Client: A helical methionine sits at the heart of this site, surrounded by side chains from the binder's loops. The target is a bacterial Nif11 domain-containing protein, and the binder is a nanobody.

Target sequence: MRSAEVFVFKSILHLMKEDLKEEMLKKAKDGKLSCAEARQLAESLGLPYKEVGAAADELGIKIKDCQLGCF

Starting nanobody: EVQLVESGGGVVQPGGSLRLSCAASGFTVSTGLMYWYRQAAGIERELIASIDYNGRTYYADSVKGRFTISRDNSENTMYLQMNSLRAEDTGLYYCVKSTFEDFDPDSIDEVWGQGTLVTVSS

Here is the predicted structure of the unmutated complex.
């Protein structure tokens, strides 16, 4: 990826992350999301699970009802 | 398997319009990040428009106000509406689907269509 494109993509990805945070705040209840809800969000938006987990960490949202292999 | 097929290119007079289509298979068009590149002869390719999962768009200054990116989920197709075409818009137009492990430009992988040729000539 060329240097000029890197700057543009940095801006695009930043906005995608901010939009993800807005979606997570809409779905969280009392600062919490279930593991299933977080996984479904990632899958429906076509985003990696680890970015949904990172956004939850940044927002202080607790991922609950985890079994094996959640974030 | 992710595949992208562009169509809608052709020859058009300056000031004319074209709509490019990008038919997607192997994924849902409204997920992740998709975009259009163009490449004119002797010039490095240019990112001209993008649309993300939330419908947020980006346009290069060279096309802003003249081009509109969109998608239709029922047809699983992304579009580029090109208005007020000029000679400098001539080139190969590619649709691209990004895949990535995180929100880092260095981790973006891309799947490319074969391109559709747009020629703007008087």
């Amino acid at each position: 990826m060329r240097s000029a494109e890197v700057f543009v993509f940095k801006s695009i990805l930043h906005l995608m992350k901010e939009d993800l945070k807005e979606e997570m705040l809409k779905k969280a209840k009392d600062g919490k999301l279930s593991c299933a809800e977080a996984r479904q969000l990632a899958e429906s938006l076509g985003l990696p699970y680890k970015e949904v987990g990172a956004a939850a960490d940044e927002l202080g949202i607790k991922i609950k009802d985890c079994q094996l292999g959640c974030f | 398997e992710v595949q992208l097929v562009e169509s809608g290119g052709g020859v058009v007079q300056p000031g004319g319009s074209l709509r490019l289509s990008c038919a997607a298979s192997g994924f849902t068009v409204s997920t992740g990040l998709m975009y259009w590149y163009r490449q004119a002869a002797g010039i490095e390719r240019e990112l001209i428009a993008s649309i993300d999962y939330n419908g947020r768009t980006y346009y290069a200054d060279s096309v802003k106000g003249r081009f509109t990116i969109s998608r239709d989920n029922s047809e699983n197709t992304m579009y580029l509406q090109m208005n007020s075409l000029r000679a400098e818009d001539t080139g190969l137009y590619y649709c691209v689907k990004s895949t990535f492990e995180d929100f880092d430009p260095d981790s973006i992988d891309e799947v490319w269509g074969q391109g559709t040729l747009v020629t703007v000539s008087s």

Consultant: That is the target's Met16, numbering each chain sequentially rather than by an antibody scheme. It lies on a largely hydrophobic surface bordered by charged residues. All the structures and binding changes we discuss are computed predictions, not experimental observations.

Client: The first mutant combines D102H and F103V in CDR3. Asp102 pairs with the target's Lys50 but sits near Glu51, while Phe103 rests against target Leu13, Met16, Lys17, Leu47 and Glu51.

Consultant: The modelled interface deteriorates sharply, and no reliable binding position emerges. Valine probably cannot cover the ring's broad footprint, though histidine may share the blame.

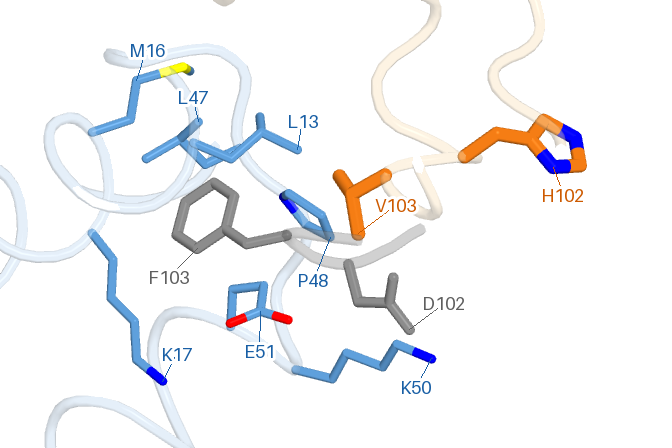
D102H and F103V overlaid on the earlier pose, with old side chains gray, new ones orange, and target residues, including Met16, Lys50 and Glu51, blue. Each close-up shows one of several predicted models, with close polar atoms joined by dashes; only those that persist from model to model count as bonds in the text.

Client: What about Y53F with D102T, at that same aspartate? Tyr53, in CDR2, touches target Met16, Asp19, Leu45 and Leu47, and hydrogen-bonds to the backbone of Met16 and Leu20.

Consultant: This comes out ahead in the prediction and becomes the incumbent, the design we build on. Phe53 keeps the packing without the hydrogen bonds, Thr102 only grazes target Pro48, Lys50 and Glu51, and binder Ile108 loses target Leu13. Relieving repulsion from Glu51 may outweigh the lost salt bridge, but either replacement could be responsible.

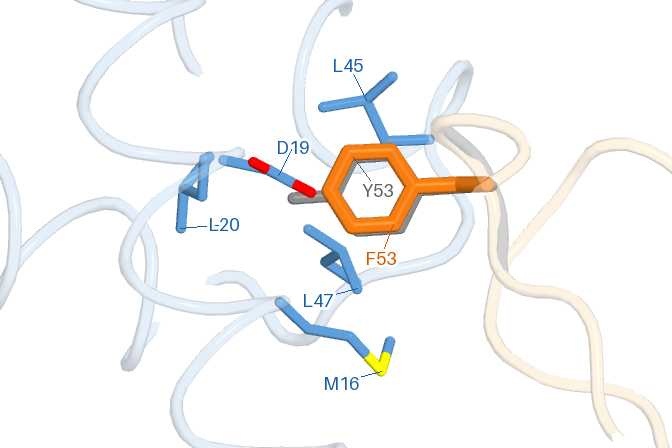
Y53F among target Met16, Asp19, Leu20, Leu45 and Leu47.

Client: And G32T with D52F? Gly32, in CDR1, shares a backbone hydrogen bond with target Leu45. Asp52, in CDR2, touches target Met16 near Asp19.

Consultant: That scores far below the incumbent, with no dependable docking. Either larger residue could crowd the interface.

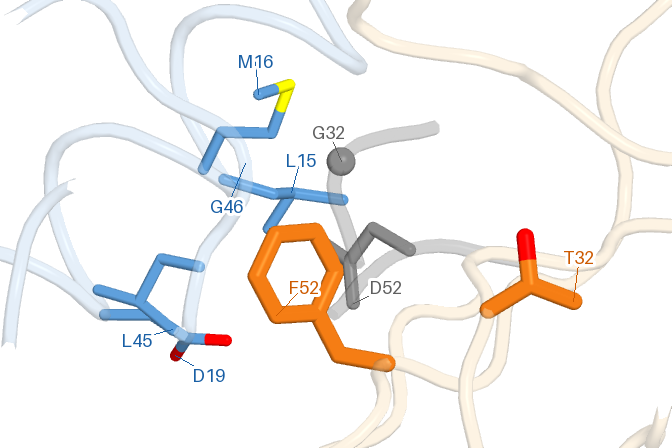
G32T and D52F near target Met16, Asp19 and Leu45.

Client: How does F53Q fare alone, replacing the ring against target Met16, Asp19, Leu45 and Leu47?

Consultant: It is predicted to be severely damaging. The nanobody's placement becomes uncertain, suggesting that a flexible, polar amide is a poor substitute on this mostly greasy patch.

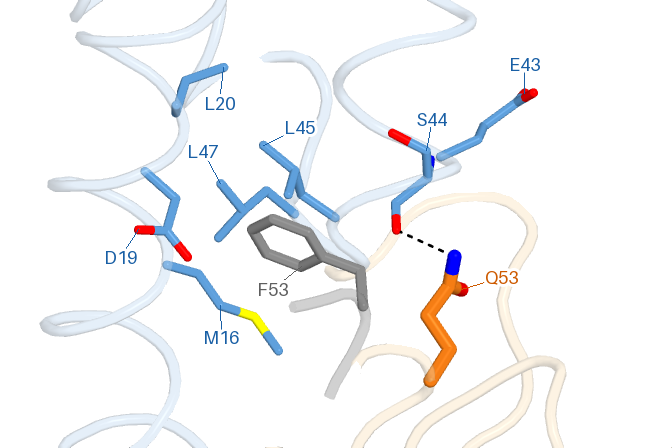
F53Q beside target Met16, Asp19, Leu45 and Leu47.

Client: Consider T31W and Y58F. Thr31, in CDR1, meets target Leu45 and Gly46, and Tyr58, in CDR2, meets target Val8 and Ile12.

Consultant: The pair comes out far behind in the prediction, leaving no trustworthy contacts to inspect. Tryptophan may be too bulky, or the tyrosine hydroxyl may matter.

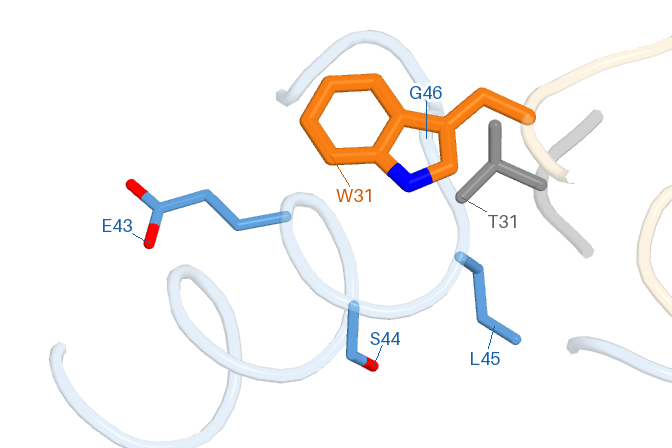
T31W alongside target Glu43, Ser44, Leu45 and Gly46.

Client: What of R56I and F100W? Arg56, in CDR2, touches target Leu15 and forms a salt bridge with Asp19. Phe100, in CDR3, lies against target Met16, Leu47 and Pro48.

Consultant: The modelled interface deteriorates badly, and the complex is unresolved. Losing the charge pair and enlarging a packed ring are both plausible causes.

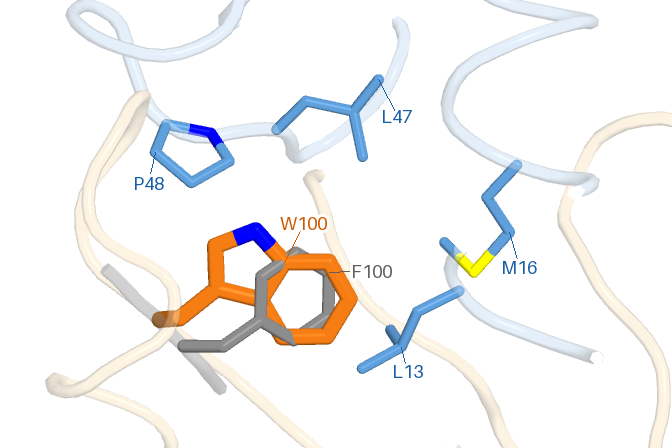
F100W overlaid on the earlier pose, near target Leu13, Met16, Leu47 and Pro48.

Client: Suppose we take G32L with F103L. The glycine bonds to target Leu45, and the phenylalanine spans target Leu13, Met16, Lys17, Leu47, Glu51 and now Leu20.

Consultant: This mutant scores far below the incumbent and cannot be placed with confidence. Leucine may be too much beside the backbone bond at 32, too little for the ring's space at 103, or both.

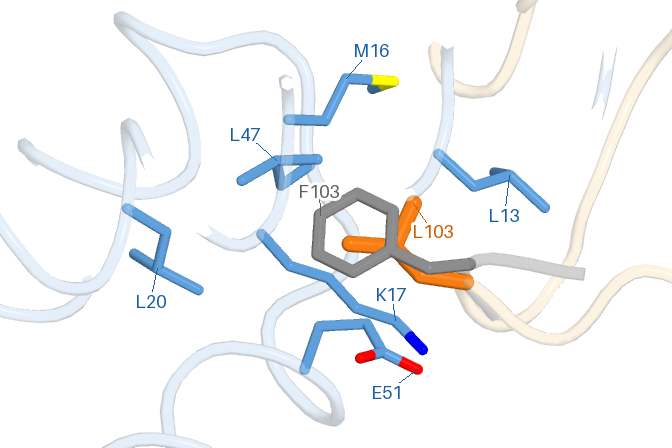
F103L among target Leu13, Met16, Lys17, Leu20, Leu47 and Glu51.

Client: And F53V with R56M, changing the ring on target Met16 and the arginine paired with target Asp19?

Consultant: Together they are predicted to be very damaging, with no settled binding mode. Valine has less reach and methionine cannot form a salt bridge, so both may loosen CDR2's hold.

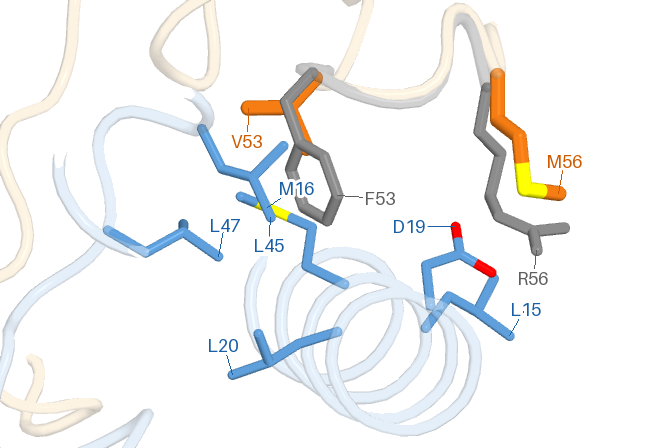
F53V and R56M overlaid on the earlier pose, near target Leu15, Met16 and Asp19.

Client: How about S107T and D109S in CDR3? Neither original residue has a lasting contact with the target.

Consultant: The modelled interface improves, and both join the incumbent. The new residues make no consistent contact either, although binder Thr102 now rests against target Glu51. A change in loop shape or charge might contribute, but the contacts do not really explain the gain.

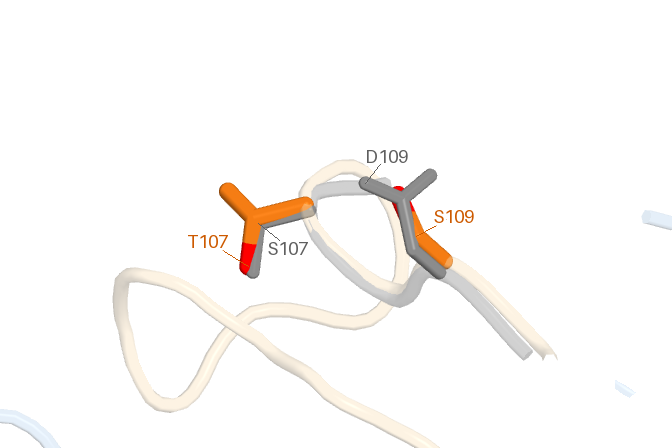
S107T and D109S, with no target residue close enough to draw.

Client: What happens with F53L alone, where the ring meets target Met16, Asp19, Leu45 and Leu47?

Consultant: It falls far behind in the prediction, without a convincing bound arrangement. Hydrophobicity alone seems insufficient here, and the ring's flat shape probably matters.

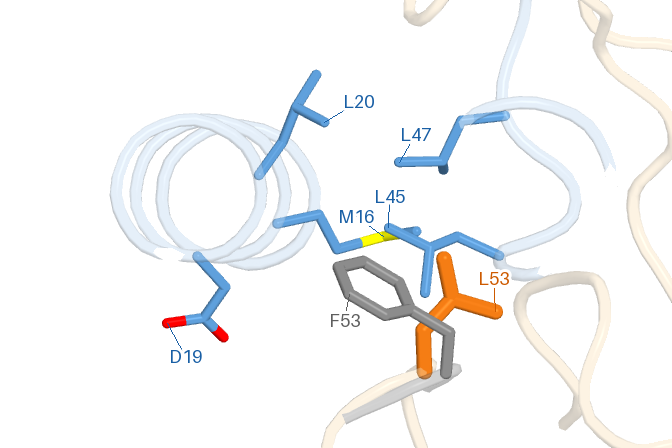
F53L overlaid on the earlier pose, beside target Met16, Asp19, Leu45 and Leu47.

Client: And D52I? The aspartate touches target Met16 and lies near the similarly charged Asp19.

Consultant: It scores above the incumbent and is carried forward. Ile52 keeps the Met16 contact, probably offering a better nonpolar partner while removing the repulsion. Phenylalanine also removes that charge, but it is bulkier and comes paired with G32T.

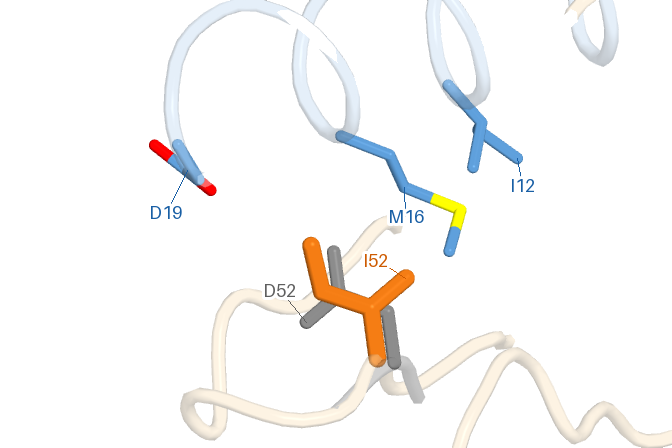
D52I near target Ile12, Met16 and Asp19.

Client: Nearby in CDR2, Asn54 touches target Asp19 and hydrogen-bonds to it. What does N54K do?

Consultant: It is predicted to be strongly damaging. Lys54 still touches Asp19 and gains salt bridges to target Glu22 and Glu23, but loses the hydrogen bond and approaches target Lys26. The new charge pairs apparently cannot repay that loss and the added repulsion.

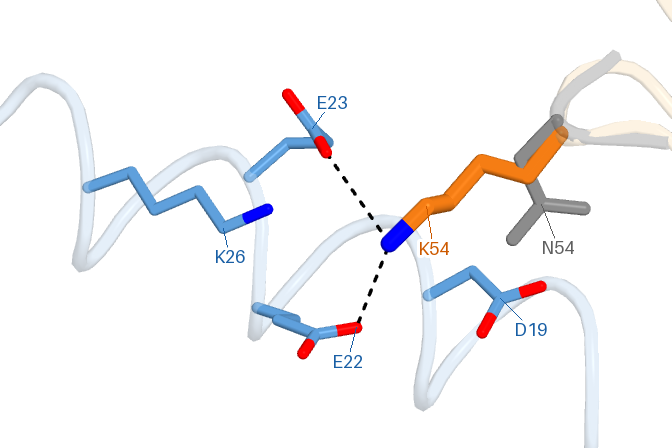
N54K with target Asp19, Glu22, Glu23 and Lys26.

Client: What if G32T and F53V come together? Both original residues contact target Leu45, the glycine through its backbone and the phenylalanine through packing.

Consultant: The result scores far below the incumbent, and its orientation is uncertain. Crowding at 32 or lost ring contact at 53 could explain it, but neither replacement appears alone.

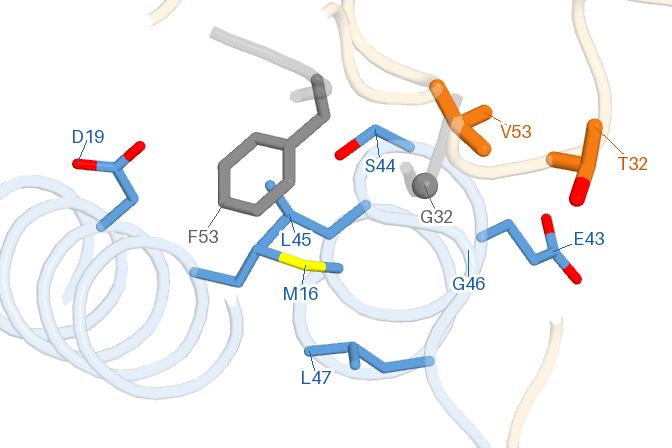
G32T and F53V around target Met16, Leu45, Gly46 and Leu47.

Client: Take T31V and L33R in CDR1. Thr31 touches target Leu45 and Gly46, while Leu33 nestles against target Phe9, Ile12 and Met16.

Consultant: The modelled interface deteriorates greatly, with no credible fit. Burying arginine's charge among nonpolar residues is the likelier problem, though valine cannot be cleared.

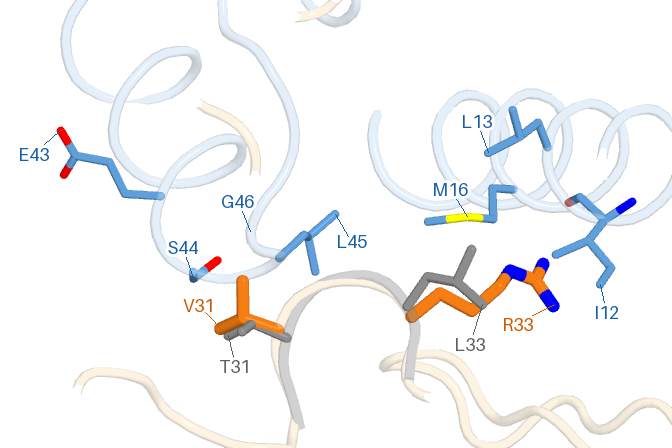
T31V and L33R overlaid on the earlier pose, near target Ile12, Met16 and Leu45.

Client: And Y35M with I108F? Tyr35, in CDR1, touches target Phe9, and Ile108, in CDR3, touches target Met1 and Phe9.

Consultant: They come out far behind in the prediction. Both still reach Phe9, and Phe108 trades Met1 for target Leu13. In the binder's framework, Arg45 loses its salt bridge to target Glu5 and Leu47 loses Phe9, so the altered packing may push the framework away.

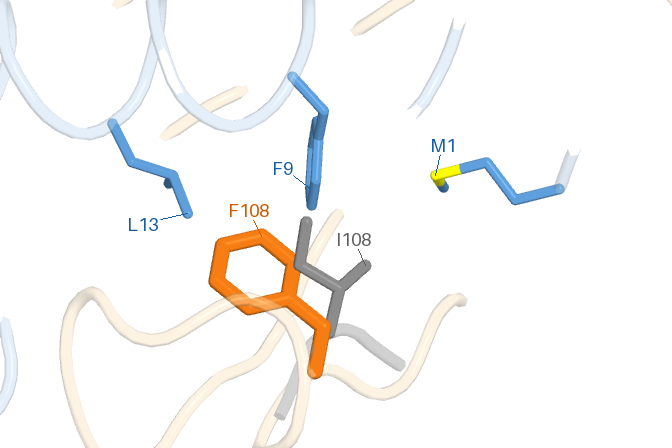
I108F beside target Met1, Phe9 and Leu13.

Client: What about F53I, at the ring contacting target Met16, Asp19, Leu45 and Leu47?

Consultant: It scores far below the incumbent. Ile53 keeps the other contacts but misses target Leu47. Binder Thr31 also loses target Leu45, and binder Asn54 parts from Asp19, suggesting that the ring helps seat its neighbours.

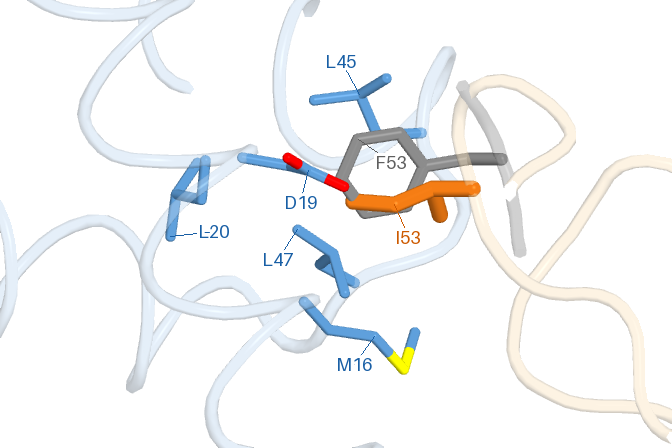
F53I among target Met16, Asp19, Leu20, Leu45 and Leu47.

Client: Which design is best overall?

Consultant: The one carrying D52I, Y53F, D102T, S107T and D109S, which comes out far ahead of the start in the prediction and has a confidently modelled interface.

Final nanobody: EVQLVESGGGVVQPGGSLRLSCAASGFTVSTGLMYWYRQAAGIERELIASIIFNGRTYYADSVKGRFTISRDNSENTMYLQMNSLRAEDTGLYYCVKSTFETFDPDTISEVWGQGTLVTVSS

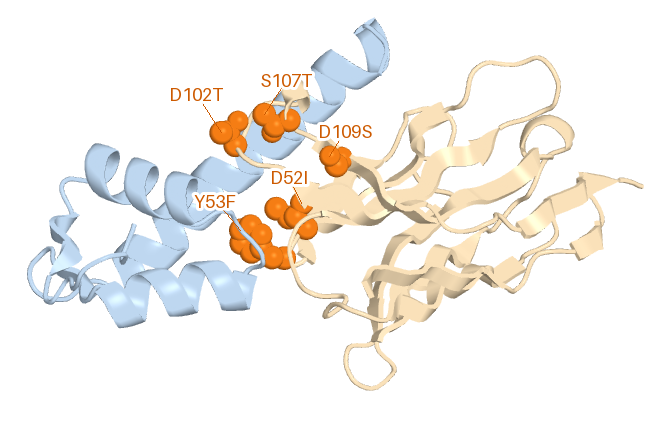
The final complex, with the target pale blue, the binder pale orange and the changed side chains as orange spheres.

Client: So what does this target want from a binder?

Consultant: The predictions favor hydrophobic packing around target Met16. The clearest evidence is in the binder's CDR2: nonpolar isoleucine at 52, an aromatic ring at 53, and Asn54 hydrogen-bonding to target Asp19. They disfavor aliphatic residues or glutamine at 53, and lysine at 54 despite its extra salt bridges.

Paired replacements give less certain support for keeping the binder's tiny Gly32, nonpolar Leu33, positive Arg56 and aromatic Phe100 and Phe103, along with Tyr35 and Ile108 against target Phe9. Small, neutral residues appear to suit CDR3 positions 102, 107 and 109. Overall, the predictions favor removing acidic side chains that face the target's own, while avoiding buried charge, loss of the central rings and added bulk where the backbones meet.